Editing a nanobody against a clostridial ATP-cone protein

The target is an ATP-cone domain-containing protein from Clostridium, and the sequence used here may be just one domain of it.

Target sequence: MNVIKKDGSIQNLNIEKIQTSIINASNDINFSLNSSDIKDISNEIITVLNKIRKDNTSTYELVGITIKSLIKLGFRDIAKSYFSHNLI

The binder is a 121-residue nanobody. Both chains are numbered sequentially, with no antibody numbering scheme.

Starting nanobody: QVQLVESGGGLVQPGGSLRLSCAASGISIRDYILGWYRQAPGKQRELVARSYTDDYLTYADSVKGRFTISRDNDKSTVYLQMNSLKPEDTAVYYCNIRSTRGNGDPSSDSWGQGTQVTVSS

The predicted pose of the binder on its target:
């Protein structure tokens, strides 16, 4: 799956970059995510992407899917922190 | 202080079933991530099943379709229904709870004492 960046360039989806951003957001609120948490959050993000059946996505769409996935798994405080990191 | 007590382990033949219970005292489990882990002799503890919410459940590949995690929030109890048991399921099973809040409270990550499950002819 490809990601269309704000400058119009195209890159492959890098789930590890998203995982790093989630971990940073969780650390800012003193919540420790473990590897199983990260795996399950990542799988939910991929599941949502596959449901929309797009060959391409955007950075902005990925941020929204990530926030929704965090909320779905009950990580509401992390989702708020993630929003602050990625839209300020 | 949170206490977790597992029960329901025992000796069972291959293909049999067991239902593990974990009673949590001192908390409501509604806002917690609930998990079952197991540790076989000489191996590291591994995740078996996890309940993030009432509706978001995950399983290790080795137990999918055979094990079911569930919770009863009114009784503060988490369950593991184990069907079609195999010898490789032999282990000590541990219940775990974790807070979903970002308060950083170390007491929010709690473990039970474990209950032995043995699957043998």
């Amino acid at each position: 799956m490809n990601v269309i960046k704000k400058d119009g360039s195209i890159q492959n989806l890098n789930i590890e970059k998203i995982q790093t951003s989630i971990i940073n957001a969780s650390n800012d609120i003193n919540f420790s995510l473990n590897s199983s948490d990260i795996k399950d959050i990542s799988n939910e993000i991929i599941t949502v992407l596959n449901k929309i059946r797009k060959d391409n996505t955007s950075t902005y769409e990925l941020v929204g899917i990530t926030i929704k996935s965090l909320i779905k798994l009950g990580f509401r405080d992390i989702a708020k922190s993630y929003f602050s990191h990625n839209l300020i | 202080q949170v206490q977790l007590v597992e029960s329901g382990g025992g000796l069972v033949q291959p293909g049999g079933s067991l239902r593990l219970s974990c009673a949590a005292s001192g908390i409501s489990i509604r806002d917690y991530i609930l998990g079952w882990y197991r540790q076989a002799p000489g191996k590291q503890r591994e995740l078996v099943a996890r309940s993030y919410t009432d509706d978001y459940l995950t399983y290790a590949d080795s137990v999918k379709g055979r094990f079911t995690i569930s919770r009863d929030n009114d009784k503060s109890t988490v369950y593991l229904q184990m069907n079609s048991l195999k010898p490789e399921d032999t282990a000590v099973y541990y219940c775990n709870i974790r807070s979903t809040r970002g308060n950083g409270d170390p007491s929010s990550d709690s473990w039970g004492q474990g209950t032995q499950v043995t699957v043998s002819s």

The target's site combines helices and loops. It offers acidic side chains at Asp37, Asp40, Glu44 and Asp77, hydrophobic ones at Ile29, Phe31, Leu73 and Phe75, and basic ones at Lys72 and Arg76. Every structure and outcome here is computed, and nothing has been measured in a lab.

At the start, the nanobody's Arg50 in CDR2 and Arg98 in CDR3 form salt bridges with the target's Asp37. Tyr52 and Tyr56 in CDR2 hydrogen bond to the target's Asp40 and Glu44, respectively, and both lie against its Leu73. Each round makes one nanobody edit to the parent sequence, meaning the best design so far.

Round 1 makes Y52F in CDR2, which is predicted to impair binding. Tyr52 hydrogen bonds to the target's Asp40 while resting against Asp40, Leu73 and Phe75. Phenylalanine keeps the ring but lacks the hydroxyl, and the variant has no reliable pose. The bond to the carboxylate probably matters, so the tyrosine stays.

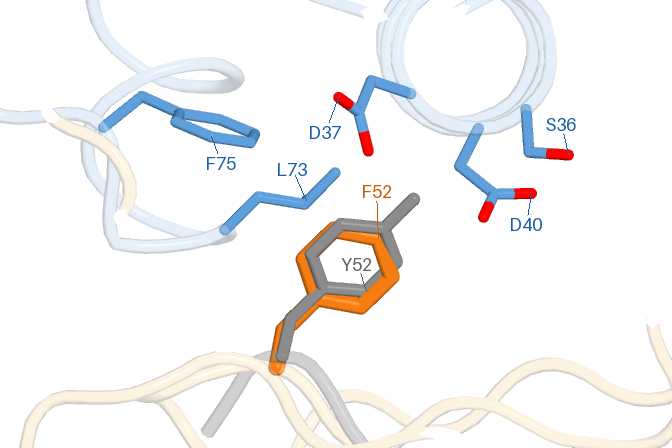
Y52F laid onto the parent's pose, with the old side chain in gray, the new one in orange, and target residues including Asp40, Leu73 and Phe75 in blue. These views use one predicted model apiece and draw its polar contacts as dashes; the text follows the consensus of the predictions, so the two can differ.

Round 2 tries T100N in CDR3, and the modelled interaction gets stronger. Thr100 only grazes the target's Phe31 and Gly74, and asparagine does much the same while also brushing Phe75. The clearer change is next door, where the nanobody's Arg101 gains a salt bridge with the target's Asp77. The benefit may come through the way the loop sits. T100N joins the parent sequence.

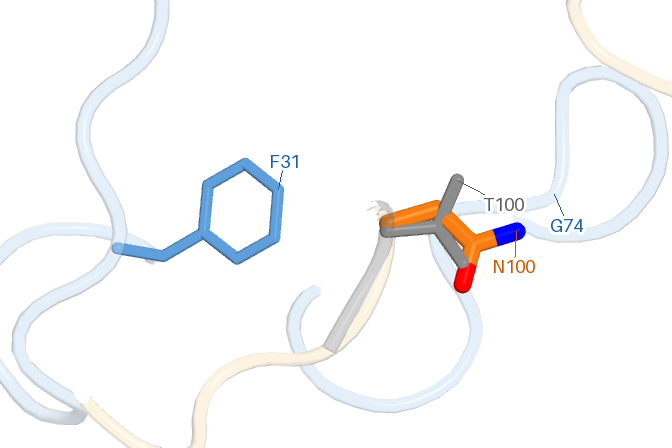
T100N beside the target's Phe31 and Gly74.

In round 3, D31E in CDR1 leaves predicted binding about the same. The nanobody's Asp31 has no steady partner, whereas the longer glutamate reaches the target's Arg76 and forms a salt bridge. That pair may gain little over contact with water. The edit is not kept.

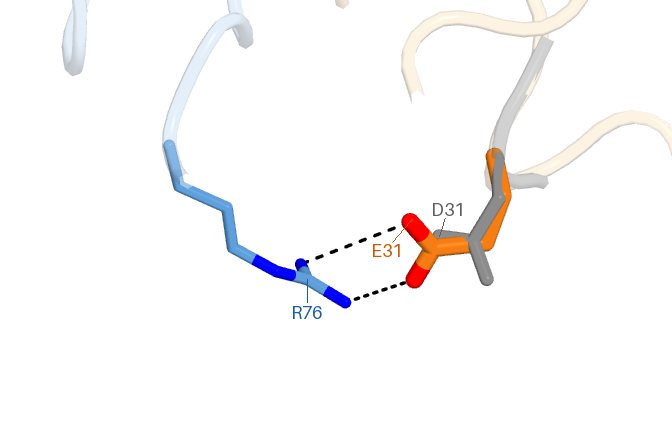
D31E with the target's Arg76.

Round 4 brings Y56M in CDR2, and the modelled interaction gets much weaker. Tyr56 hydrogen bonds to the target's Glu44 and lies against Glu44, Lys72 and Leu73. Methionine is hydrophobic but has neither a flat ring nor a donor group, and no trustworthy pose emerges. Tyr56 remains.

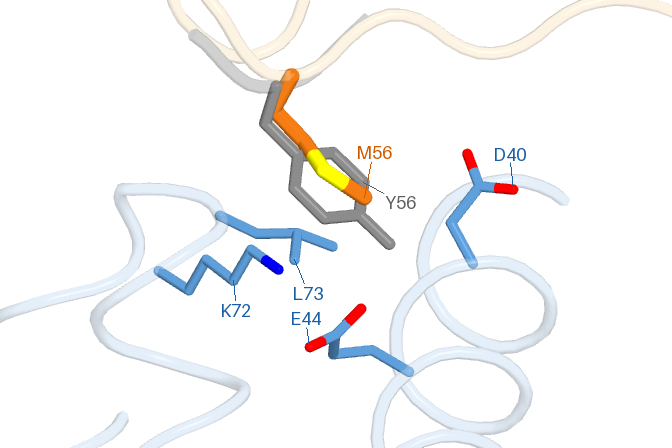
Y56M among the target's Asp40, Glu44, Lys72 and Leu73.

R98K, the CDR3 edit of round 5, is predicted to impair binding severely. Arg98 forms a salt bridge with the target's Asp37. Lysine preserves the charge, yet the variant cannot be placed with confidence. The position seems to need arginine's reach or its flat guanidinium group, which can engage both oxygens of a carboxylate. The parent is unchanged.

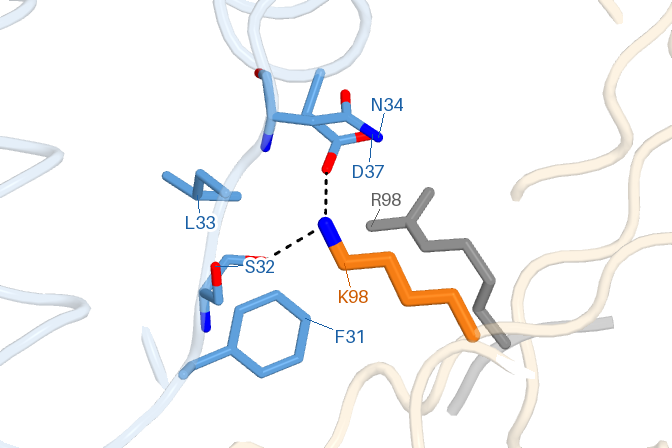
R98K near the target's Phe31, Asn34 and Asp37.

Round 6 makes G102A in CDR3, which is predicted to improve binding. Gly102 hydrogen bonds through its backbone to the target's Asp77. Alanine keeps that bond and now also nestles against the target's Ile29 and Asp77. Its methyl group plausibly fills a small gap, and it may also make the loop less floppy. The edit is carried forward.

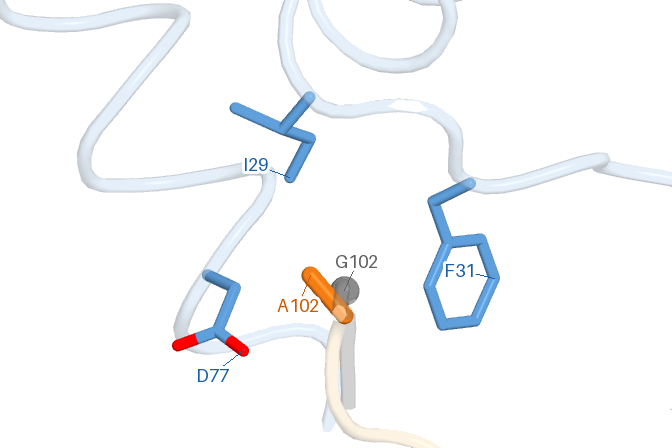
G102A with the target's Ile29, Phe31 and Asp77.

With Y56D in round 7, the modelled interaction weakens sharply. The tyrosine's bond to the target's Glu44 and its packing on Lys72 and Leu73 give way to an uncertain pose. Aspartate is short and brings a negative charge toward an acidic partner, both likely drawbacks. The edit is dropped.

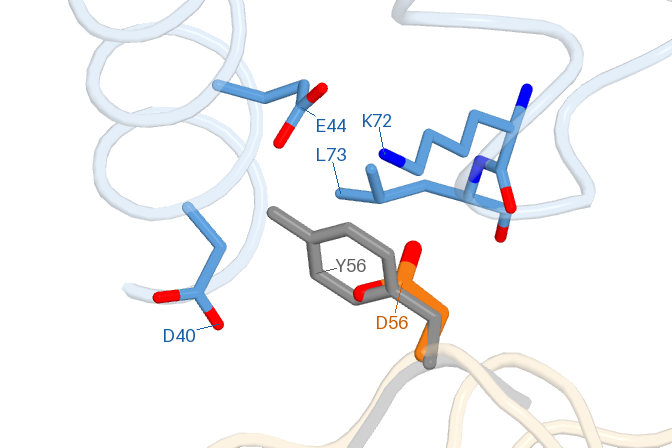
Y56D laid onto the parent's pose, near the target's Glu44, Lys72 and Leu73.

Round 8 tries Y56W, and predicted binding is essentially unchanged. Like tyrosine, tryptophan hydrogen bonds to the target's Glu44 and covers Lys72 and Leu73, though its other packing contact moves from Glu44 to Asp40. Nearby, the nanobody's Arg50 gains a salt bridge with Asp40, and Tyr52 gains a hydrogen bond and packing with the target's Asp37. An aromatic ring carrying a donor appears to do the job in either form. With no net gain, the parent keeps tyrosine.

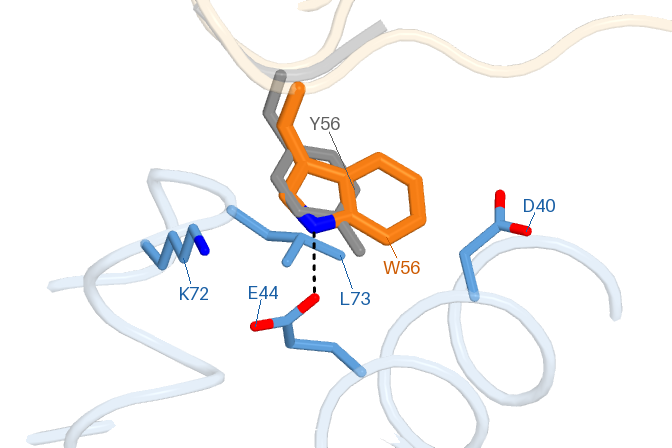
Y56W among the target's Asp40, Glu44, Lys72 and Leu73.

In round 9, T53Q in CDR2 makes no appreciable difference to the modelled interaction. Thr53 skims the target's Lys72, Leu73 and Gly74, while glutamine finds no lasting contact. The nanobody's Ile33 and Tyr52 lose their packing on the target's Phe75. Its Arg50 trades a hydrogen bond to the target's Ser36 for packing there and gains a salt bridge with Asp40, while its Tyr37 picks up a bond to Ser36. These shifts may cancel out, and Thr53 stays.

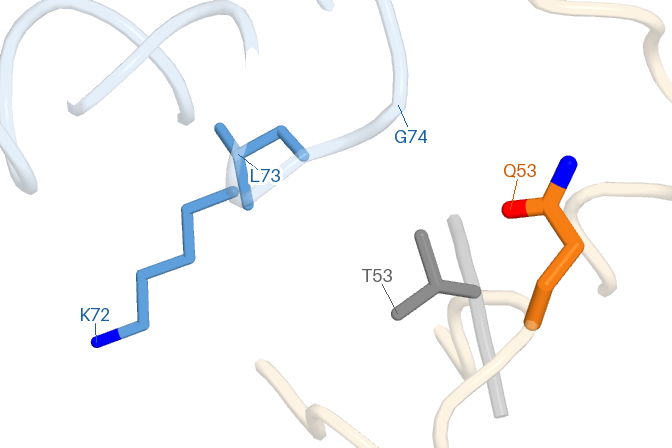
T53Q beside the target's Lys72, Leu73 and Gly74.

Round 10 makes Y56N, which is predicted to impair binding heavily. No dependable pose results. Asparagine can donate a hydrogen bond, but it is probably too small to reach the target's Glu44 and cover Lys72 and Leu73 as tyrosine does. It is not adopted.

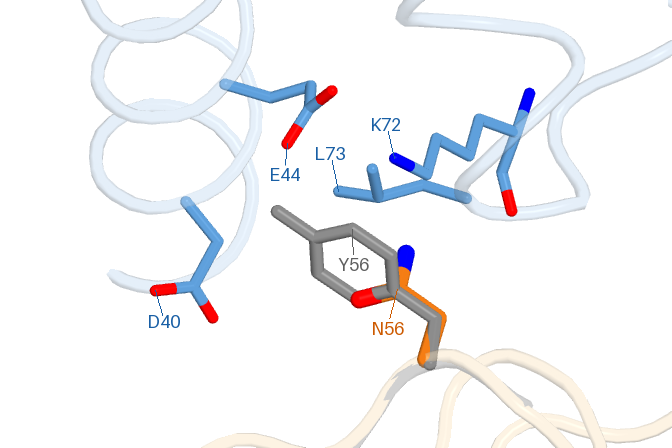
Y56N laid onto the parent's pose, near the target's Glu44, Lys72 and Leu73.

Round 11 introduces N100F in CDR3, and the modelled interaction gets far weaker. In the current parent, Asn100 hydrogen bonds to the backbone of the target's Gly74. Phenylalanine replaces that bond with packing against Leu73, Gly74 and Phe75. Meanwhile the nanobody's Arg101 loses its salt bridge with the target's Asp77, Ala102 loses its backbone bond to Asp77, and Arg50 loses its bond to Ser36. The bulky ring seems to gain its contacts by displacing the loop. Asn100 is retained.

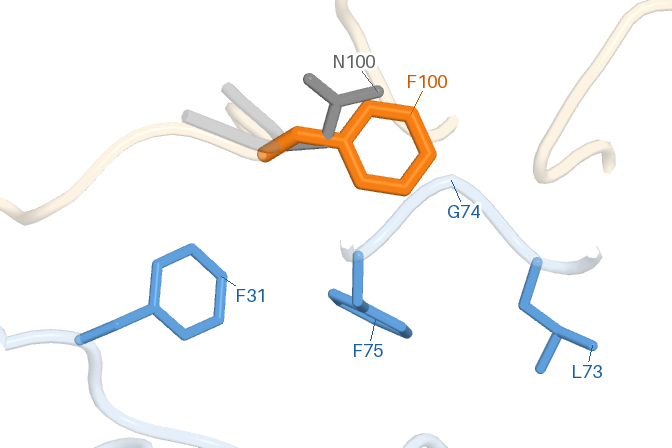
N100F with the target's Phe31, Leu73, Gly74 and Phe75.

Y56L, in round 12, is predicted to impair binding greatly. Leucine might seem a natural partner for the target's Leu73, but it lacks tyrosine's ring and cannot hydrogen bond to Glu44, and the complex has no convincing pose. As with methionine, hydrophobicity alone appears insufficient. The parent stands.

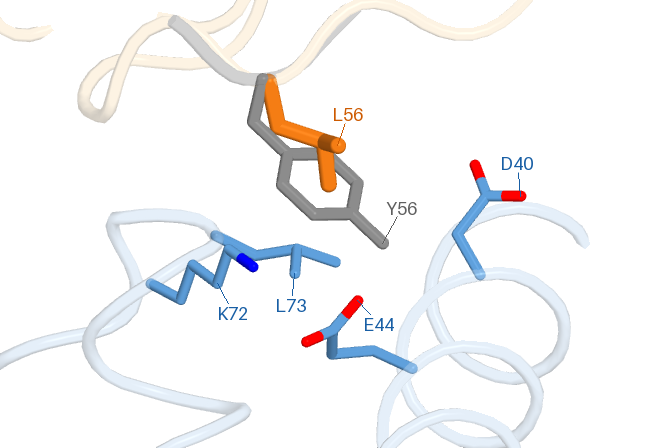
Y56L laid onto the parent's pose, near the target's Glu44, Lys72 and Leu73.

Round 13 tries Y56R, and the modelled interaction becomes much weaker. Arginine could in principle pair with the target's Glu44, but it would also bring a positive charge near Lys72, where tyrosine lays a neutral ring. The pose is again unreliable, and the edit is discarded. Of the replacements for Tyr56, only the other aromatic donor has held up.

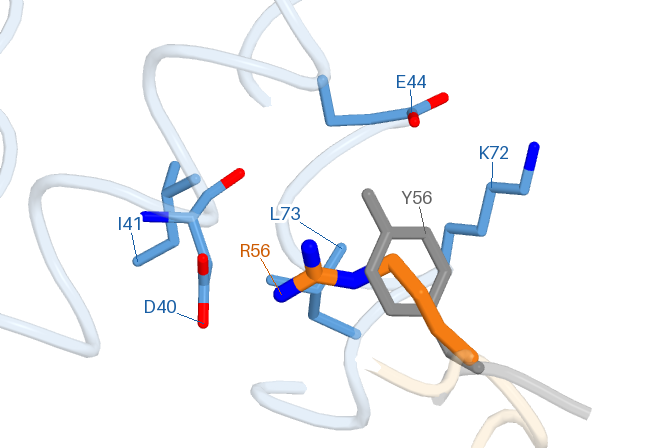
Y56R laid onto the parent's pose, near the target's Asp40, Glu44, Lys72 and Leu73.

In round 14, T58V in CDR2 is predicted to improve binding. Threonine and valine are similar in shape, and both rest against the target's Asp40. The new contacts arise elsewhere: the nanobody's Arg50 forms a salt bridge with Asp40, Tyr52 hydrogen bonds to the target's Asp37, and Asp31 pairs with the target's Arg76. Similar contacts appeared in earlier rounds without a benefit, so they do not fully explain this one. T58V enters the parent sequence.

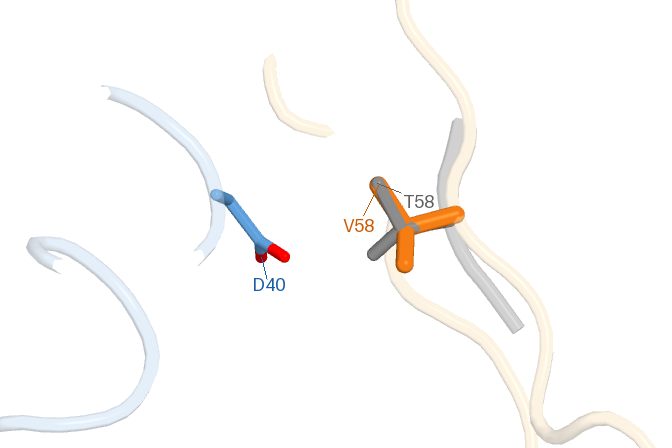
T58V beside the target's Asp40.

Round 15 makes R101Y in CDR3, and the modelled interaction gets weaker. Arg101 lies against the target's Arg76 and Asp77 and forms a salt bridge with the latter. Tyrosine removes the close approach of two positive charges, but makes only glancing contact with the target's Phe31 and Asp77. The bridge and packing apparently outweigh any repulsion, so arginine stays.

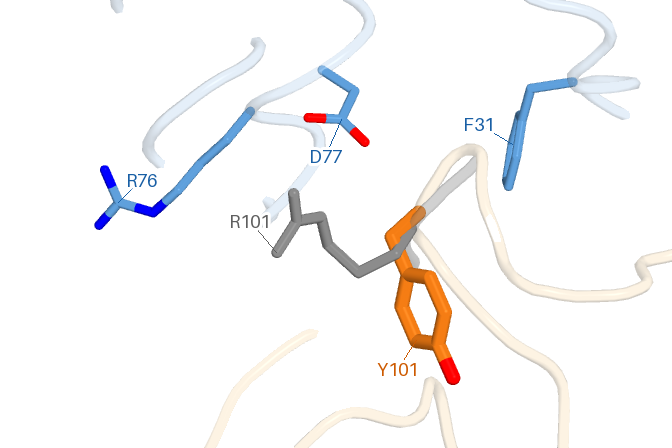
R101Y with the target's Phe31, Arg76 and Asp77.

Round 16 restores the original threonine with N100T, which is predicted to impair binding. The hydrogen bond to the target's Gly74 backbone disappears, leaving light contact with Phe31, Gly74 and Asp77. The nanobody's Arg101 stops packing against Arg76 and Asp77, and Arg50 loses its salt bridge with the target's Asp37. This supports the idea that asparagine helps seat the loop, and the reversal is not kept.

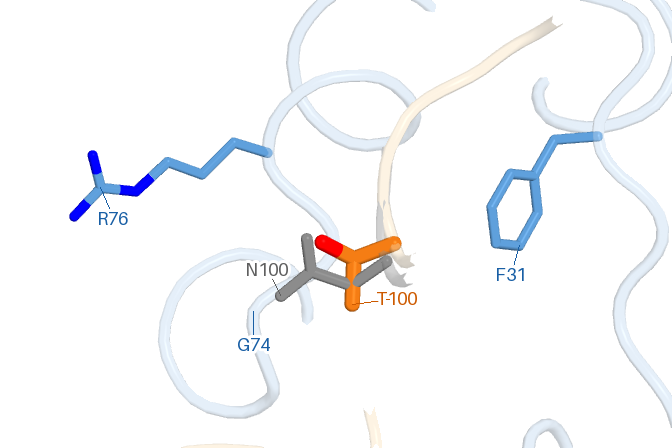
N100T near the target's Phe31, Gly74 and Arg76.

The best design overall comes from round 14 and carries T58V, T100N and G102A. It is predicted to bind far better than the starting nanobody, with a confidently modelled interface.

Final nanobody: QVQLVESGGGLVQPGGSLRLSCAASGISIRDYILGWYRQAPGKQRELVARSYTDDYLVYADSVKGRFTISRDNDKSTVYLQMNSLKPEDTAVYYCNIRSNRANGDPSSDSWGQGTQVTVSS

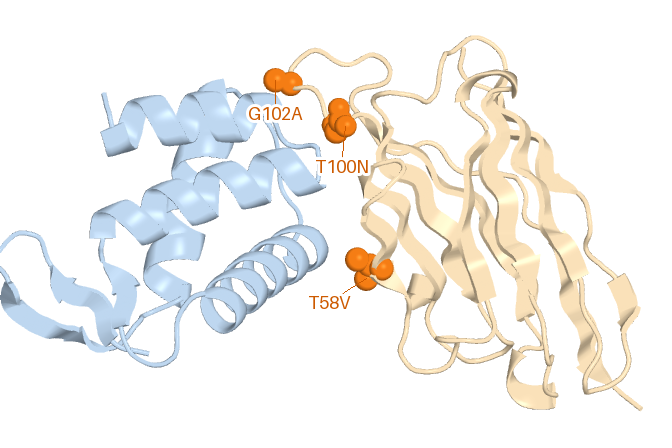
The final complex, with the target in pale blue, the nanobody in pale orange, and side chains that differ from the start as orange spheres.

For this target, the predictions favor a binder that meets the acidic residues with well-placed donors while covering the neighboring hydrophobic patch. In CDR2, that means Tyr52 with its hydroxyl for the target's Asp37 and Asp40, tyrosine or tryptophan at 56 for Glu44, Lys72 and Leu73, and valine at 58 against Asp40. The nanobody's Arg50 and Ile33, neither edited here, meet the two aspartates and Phe75, respectively. In CDR3, the predictions favor Arg98 for the target's Asp37, Asn100 for the Gly74 backbone, Arg101 for Asp77, and a small alanine at 102 against Ile29. They count against phenylalanine at 52, non-aromatic side chains at 56, lysine at 98, a bulky ring or threonine at 100, and tyrosine at 101. Lengthening the nanobody's side chains at 31 and 53 brings no predicted gain.